The target was the endoribonuclease YbeY from *Caldalkalibacillus thermarum*, a member of a bacterial family known for its part in ribosomal RNA maturation. The site posed a mixed chemical problem. Greasy and aromatic side chains offered a binder somewhere to bury nonpolar surface, but acidic residues stood among them and polar strand residues ran alongside. A good partner had to supply nonpolar groups of the right size, place positive charge near the acids, and keep negative charge away from them. The binder was a small helical protein of 93 residues. Nothing here was measured: the structures and the effects on binding are all computational predictions, and whether any of these designs binds in reality is unknown.

Target sequence: MIKVQIQDNHALLEEQHVRLLEELVATAARILNLGEGEISITLVNEEEIRELNRQYRNKDRPTDVLSFPMYEAEEWPQVLKTGEYLMLGDIIISVPRARAQAKELGHSFERELGFLLVHGLLHLVGYDHQDEESAQRMFQKQEDILSAHRLFR

Starting binder sequence: MDLLEEFLKKYKGDPKEAFIAVAIVLLRFLEENGASPKQIKRVERYLAIRFGLLQINPNKFSYKKLRKKIRLILKAIDIDEKTIEEFLKKIIR

The starting binder, the first reference, met the target mainly through its helices 3 and 4. On helix 3, Arg42 paired with target Glu75, Arg45 lay against target Tyr56 and Phe68, and Tyr46 sat between target Met70 and Met87. Further along, Ile49 touched target Phe68 and Asp90, Arg50 hydrogen-bonded to target Gln5 and Ser40, and Leu53 met target Leu52. On helix 4, Lys69 paired with target Glu38, Leu72 covered target Tyr85 and Met87, and Ala76 met target Tyr71 and Met87. Each round below mutated the reference of that moment, which was replaced only when a variant was predicted to bind better.

The first round tested Arg42→Lys on helix 3. It was predicted to bind about as well as the reference, which stayed in place. Arg42 had hydrogen-bonded to the backbone of target Met70 and formed a salt bridge with target Glu75. Lys42 kept both and also reached target Glu72, probably because it carried the same positive charge.

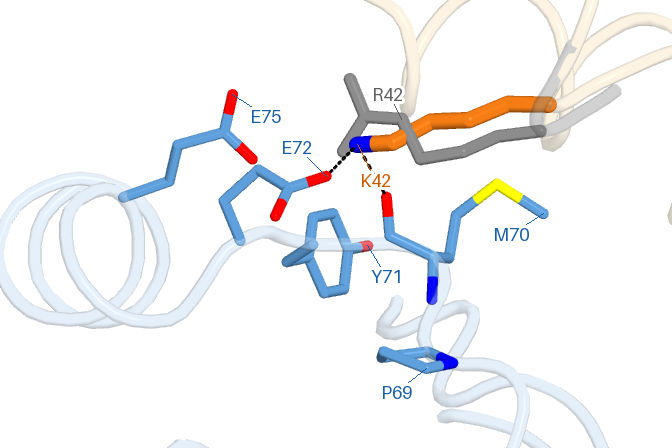
Arg42→Lys, with the old side chain in gray, the new one in orange, and target residues Met70, Glu72 and Glu75 among those in blue. Dashes in these pictures mark polar contacts in a single prediction; the text goes by what most predictions agree on, which may be fewer bonds.

Round two placed a charge on helix 4 with Ala76→Glu. The variant was predicted to bind worse, and the reference was kept. Small, nonpolar Ala76 had rested against target Tyr71 and Met87. No reliable placement was modelled for Glu76, so its contacts could not be read; a negative charge on this acid-rich face was a likely handicap.

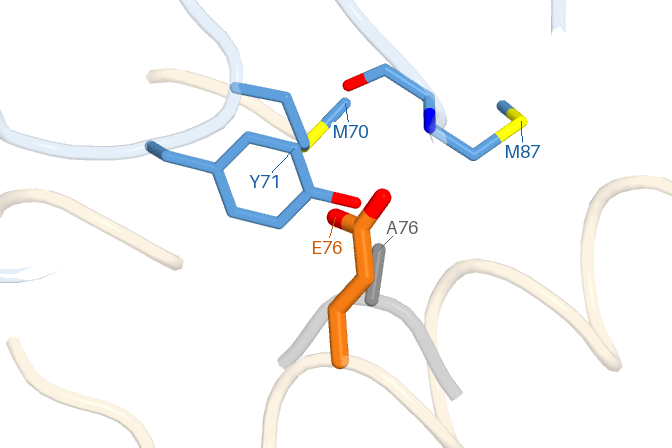
Ala76→Glu, laid onto the earlier design's pose, near target Met70, Tyr71 and Met87.

In round three, Tyr11→Ser/Arg50→Glu changed helices 1 and 3 together. The pair was predicted to bind worse and was not carried forward. Tyr11 had made no steady contact with the target, whereas Arg50 had hydrogen-bonded to target Gln5 and Ser40. Arg50→Glu reversed a charge near target Asp90, which may have hurt, but the pair was not separated and its model was unreliable.

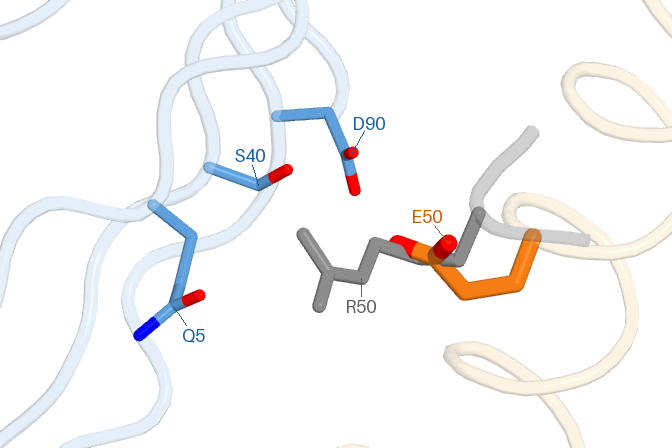
Arg50→Glu, with target Gln5, Ser40 and Asp90.

Round four combined Ile49→Ala/Leu72→Ile, one mutation on each main helix. This variant, too, was predicted to bind worse, leaving the reference unchanged. Ile49 had covered target Phe68 and touched Asp90, while Leu72 had lain against target Tyr85 and Met87. Ala49 offered much less nonpolar surface, a possible cause, though the round could not divide the blame and gave no trustworthy new contacts.

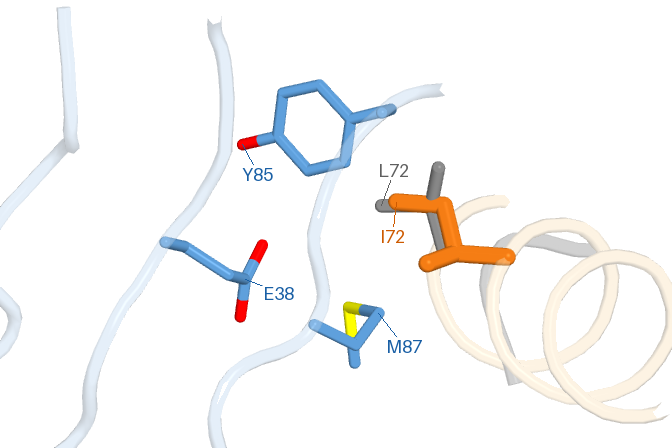
Leu72→Ile, laid onto the earlier design's pose, near target Glu38, Tyr85 and Met87.

Round five returned to helix 4 with Leu72→Tyr. Predicted binding was essentially unchanged, so the reference stood. Tyr72 met the same two target residues as Leu72, Tyr85 and Met87. Elsewhere, binder Lys75 gained a salt bridge with target Glu84, while Ile49 lost its contact with target Asp90. The aromatic ring seemed able to stand in for the aliphatic side chain here.

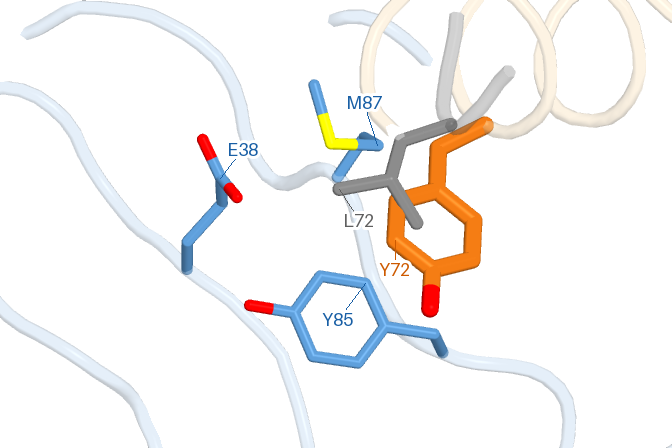
Leu72→Tyr, with target Glu38, Tyr85 and Met87.

Leu54→Ile, on helix 3, was the mutation of round six. It was predicted to make no real difference, and the reference remained. Leu54 had only grazed target Asn9, and Ile54 only grazed target Gln7. With so little contact before or after, a similar nonpolar side chain had little to change.

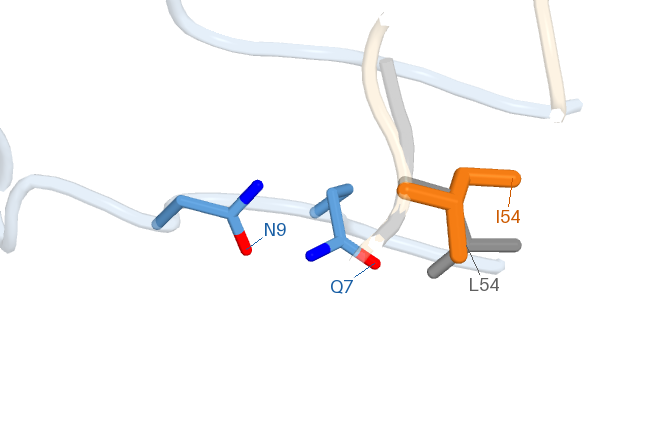
Leu54→Ile, with target Gln7 and Asn9.

Round seven gave helix 3 a side chain where it had none, through Gly52→Ser. The variant was predicted to bind much better and became the new reference. Gly52 had made no steady target contact; Ser52 lay against target Tyr56 and hydrogen-bonded to it. That added polar contact probably helped, even though neighboring Leu53 no longer touched target Leu52.

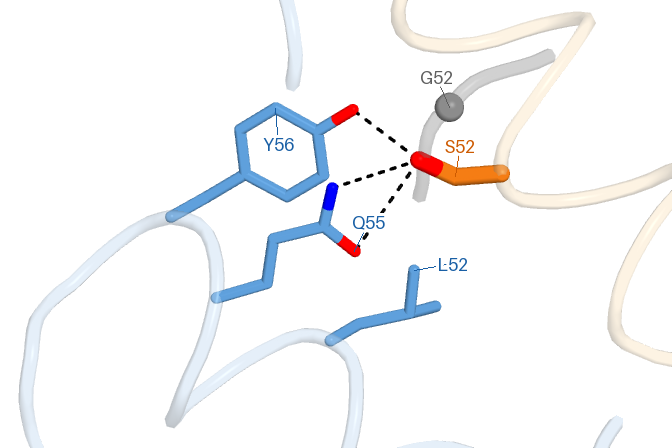
Gly52→Ser, with the old binder laid onto the new pose, near target Leu52, Gln55 and Tyr56.

Round eight enlarged the next residue, Leu53→Phe. It was predicted to bind worse, and the Ser52 design stayed as the reference. In that design, Leu53 sat against target Thr42 and Ile92. Phe53 kept both and added target Leu52, while other binder residues gained contacts and Leu72 lost target Met87. The contact list therefore did not explain the drop; the bulk of the ring may have been costly.

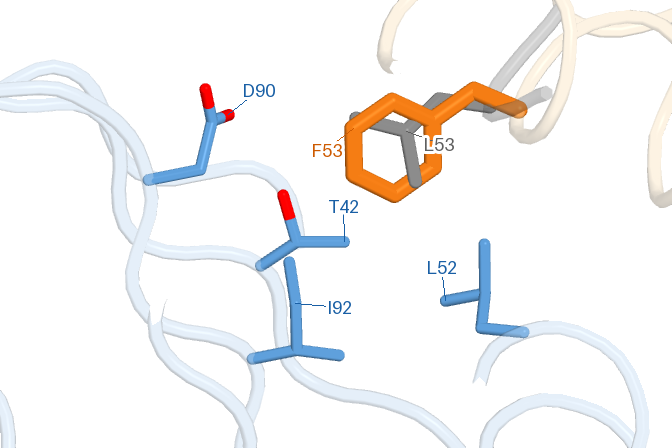
Leu53→Phe, with target Thr42, Leu52, Asp90 and Ile92.

Round nine paired two conservative mutations, Leu53→Ile/Leu72→Ile. Predicted binding was level with the reference, which was retained. Ile53 held target Ile92 but not Thr42, while Ile72 kept target Tyr85 and Met87 and added Glu38. Binder Asn57 and Lys60 also gained contacts with target Asn9. Since both replacements matched leucine in size and polarity, the small effect was unsurprising.

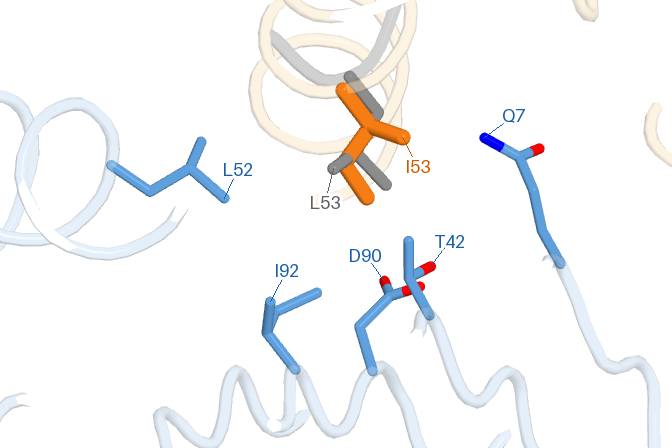
Leu53→Ile, with target Gln7, Thr42, Leu52, Asp90 and Ile92.

Lys38→His/Ile56→Glu formed round ten, both on helix 3. The pair was predicted to bind much worse, and the reference was unchanged. Lys38 had lain beside target Glu75, and Ile56 beside target Glu48. Glu56 would have put like charges near each other at that second spot, a plausible fault. Still, the model was not dependable, and neither mutation was tested alone.

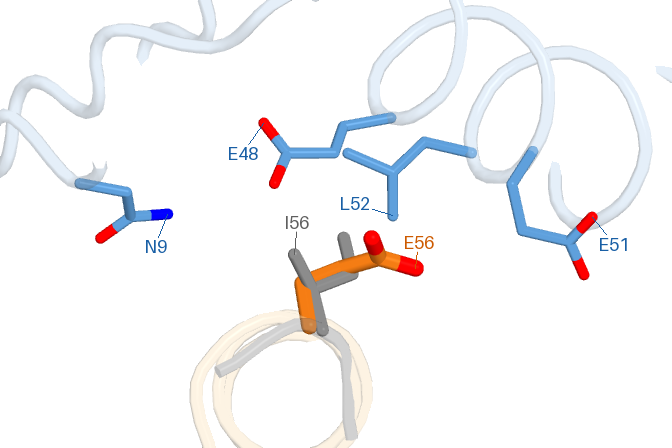
Ile56→Glu, laid onto the earlier design's pose, near target Asn9, Glu48, Glu51 and Leu52.

Round eleven joined Arg45→Met/Ser52→Arg. It was predicted to bind much worse, so neither mutation was adopted. In the reference, Arg45 formed a salt bridge with target Glu72, and Ser52 held target Tyr56. Met45 could not supply the lost charge, and Arg52 was far larger than serine. Which mattered more was unresolved, and no new contacts could be assigned with confidence.

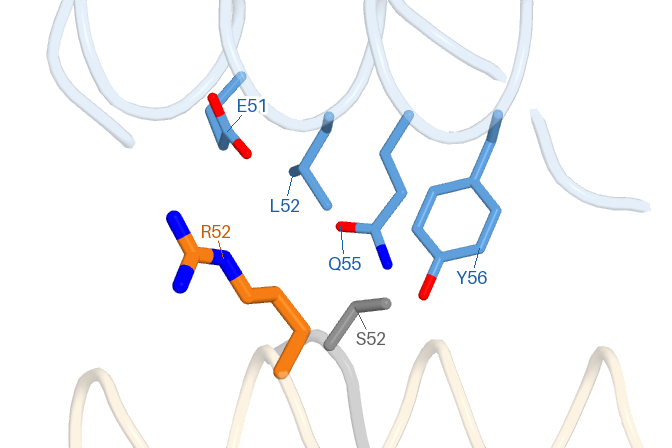
Ser52→Arg, with target Glu51, Leu52, Gln55 and Tyr56.

Round twelve tested Lys38→Arg/Arg50→Glu. This combination was predicted to bind much worse, and the reference held. Lys38 had rested near target Glu75; Arg50 now paired with target Asp90. Lys38→Arg preserved positive charge, whereas Arg50→Glu reversed it beside an acid, making the latter the likelier problem, though the round did not isolate it. The variant's own contacts remained uncertain.

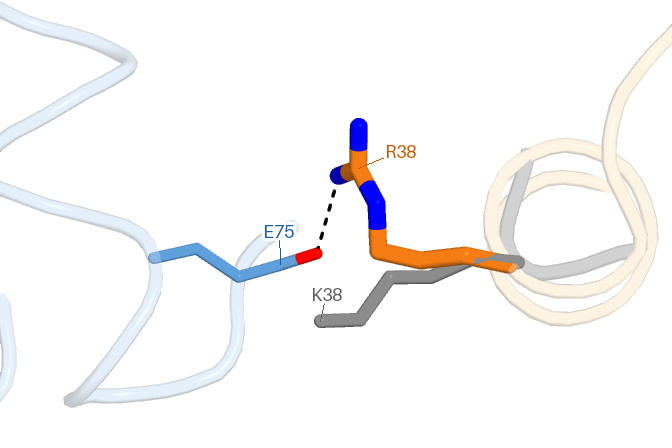
Lys38→Arg, with target Glu75.

Round thirteen made Arg50→Glu alone. It was predicted to bind much worse, and the reference was kept. The salt bridge between Arg50 and target Asp90 gave way to two negative charges close together, the probable reason for the loss. Lys69 also lost its salt bridge with target Glu38. New contacts from Lys60 to target Asn9 and from Leu72 to Glu38 evidently did not compensate.

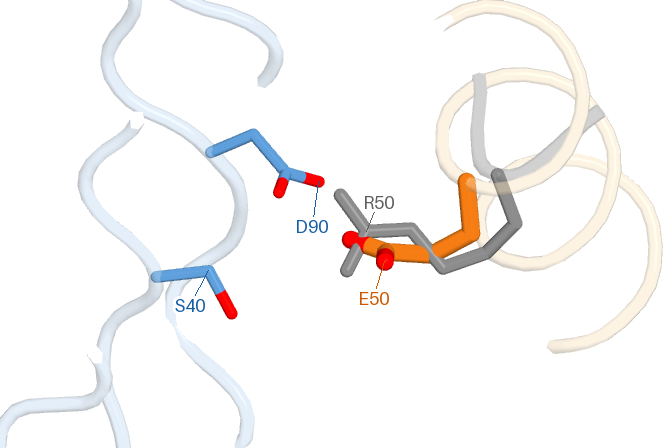
Arg50→Glu, with target Ser40 and Asp90.

In round fourteen, Leu53→Val/Asn57→Glu altered the end of helix 3 and the loop after it. The variant was predicted to bind much worse and was set aside. Leu53 had covered target Thr42 and Ile92; the shorter Val53 only skimmed target Gln7 and Thr42. Asn57 had hydrogen-bonded to target Asn9, while Glu57 bonded to Gln7 and still touched Asn9. Lost nonpolar contact may have contributed, but the two effects were not separated.

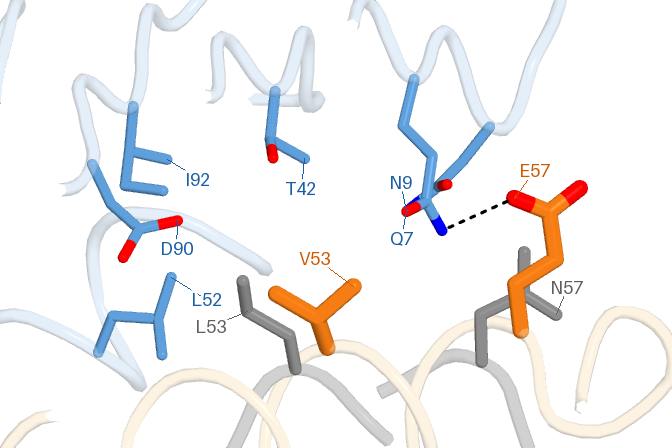
Leu53→Val and Asn57→Glu, with target Gln7, Asn9, Thr42, Leu52, Asp90 and Ile92.

Round fifteen made position 53 polar, with Leu53→Gln. It was predicted to bind worse, and the reference stayed. Gln53 hydrogen-bonded to target Thr42 but gave up the nonpolar contact with Ile92, and Asn57 lost its hydrogen bond to target Asn9. One new polar contact apparently did not repay the loss of a greasy side chain.

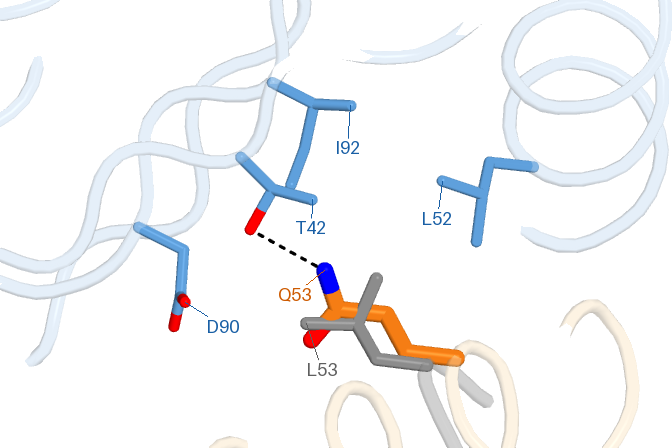
Leu53→Gln, with target Thr42, Leu52, Asp90 and Ile92.

Round sixteen joined Arg42→Lys/Ala76→Asn. The pair was predicted to bind better and became the new reference. Lys42 kept target Met70 and the salt bridge with Glu75, though not Arg42's contact with Tyr71. Ala76 had merely brushed target Glu84; Asn76 lay against it and hydrogen-bonded to the backbone of target Tyr85. The uncharged polar group may have helped, especially as Arg42→Lys alone had changed little in an earlier reference, but this pair was never separated.

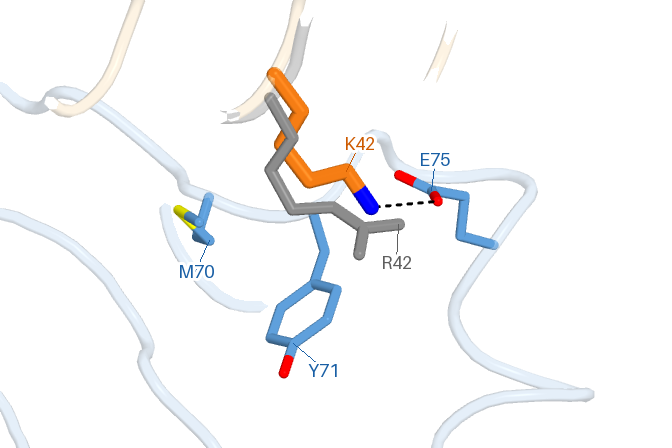
Arg42→Lys, with target Met70, Tyr71 and Glu75.

Round seventeen followed with Asn76→His. Predicted binding was about equal, so Asn76 remained in the reference. His76 left target Glu84 and the backbone of Tyr85, turning instead to Met70, Tyr71 and Met87, with a hydrogen bond to the backbone of Met70. Leu53 lost target Ile92 and Lys69 lost Glu38, while Leu72 regained Met87. The gains and losses may simply have offset one another.

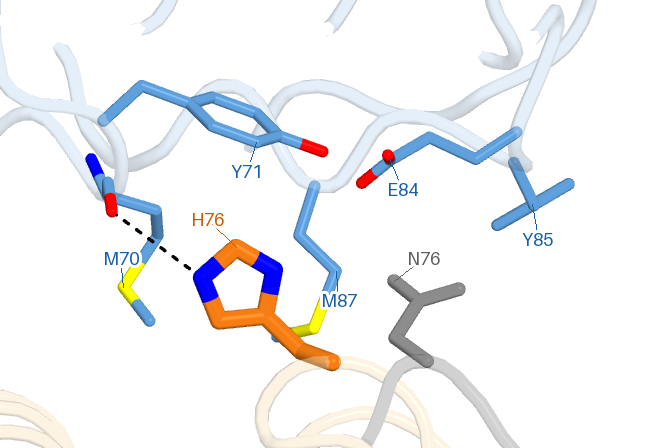
Asn76→His, with target Met70, Tyr71, Glu84, Tyr85 and Met87.

Round eighteen combined Ile56→Leu/Lys68→Arg. It was predicted to bind better and replaced the reference. Ile56 had touched target Glu48; Leu56 kept that contact and added Leu52. Lys68 had made no steady contact, but Arg68 formed a salt bridge with target Glu38 and hydrogen-bonded to Tyr85, despite lying near the like charge of target Lys3. The new pairing with an acid plausibly helped, but the credit could not be divided.

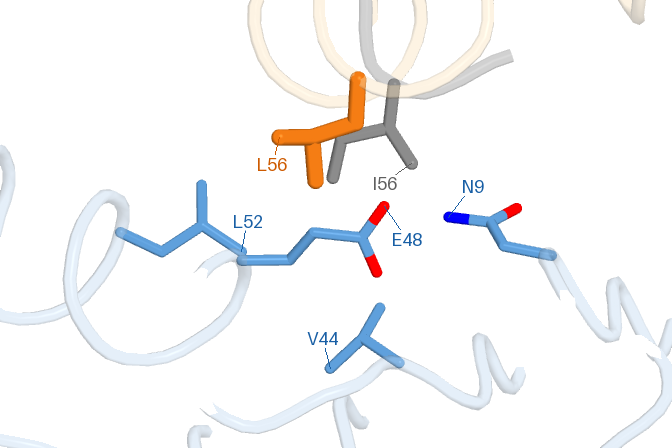
Ile56→Leu, with target Asn9, Val44, Glu48 and Leu52.

That variant was the best of all, predicted to bind much better than the starting design. It carried Arg42→Lys, Gly52→Ser, Ile56→Leu, Lys68→Arg and Ala76→Asn.

Final binder sequence: MDLLEEFLKKYKGDPKEAFIAVAIVLLRFLEENGASPKQIKKVERYLAIRFSLLQLNPNKFSYKKLRRKIRLILKNIDIDEKTIEEFLKKIIR

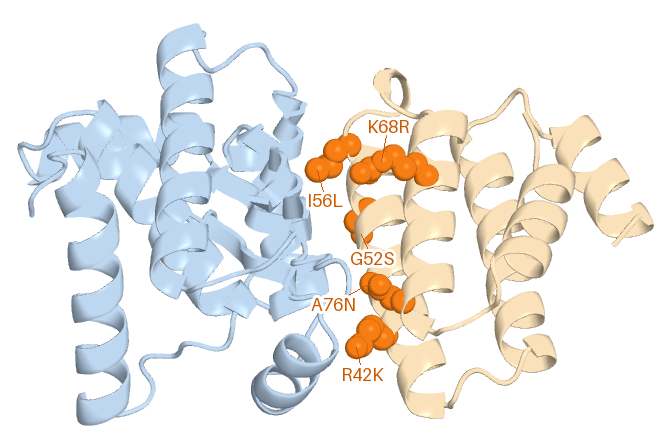
The whole final complex, with the target in pale blue, the binder in pale orange, and side chains that differ from the start shown as orange spheres.

Taken together, the predictions favored a binder that set nonpolar side chains between well-placed positive charges. Position 50 gave the clearest charge lesson: it wanted a basic residue opposite target Asp90, and glutamate was to be avoided. Position 42 accepted Lys or Arg near Glu75. Arg45, Arg68 and Lys69 also faced acids, at Glu72 and Glu38, but support for them was less direct: Arg45 and Lys68 were changed only alongside other residues, and Lys69 never was.

Position 53 favored a nonpolar side chain of leucine's size against target Thr42 and Ile92. Phe and Gln were predicted to be worse; Ile was tolerated alongside Leu72→Ile, and Val failed only in company with Asn57→Glu. Position 72 was more forgiving, since Leu and Tyr, and Ile in one pairing, served against Tyr85 and Met87. Ile49 looked worth keeping against Phe68, though its one replacement, Ala, was not tested alone. Leu56 suited the ground near Leu52 and Glu48, while a glutamate there was suspect.

Serine at position 52, next to target Tyr56, brought the clearest single gain; the much larger Arg was tried there only with another mutation. Position 76 favored an uncharged polar side chain such as Asn, with His comparable and Glu best avoided. The broadest caution was against adding negative charge to a binder facing so many acids.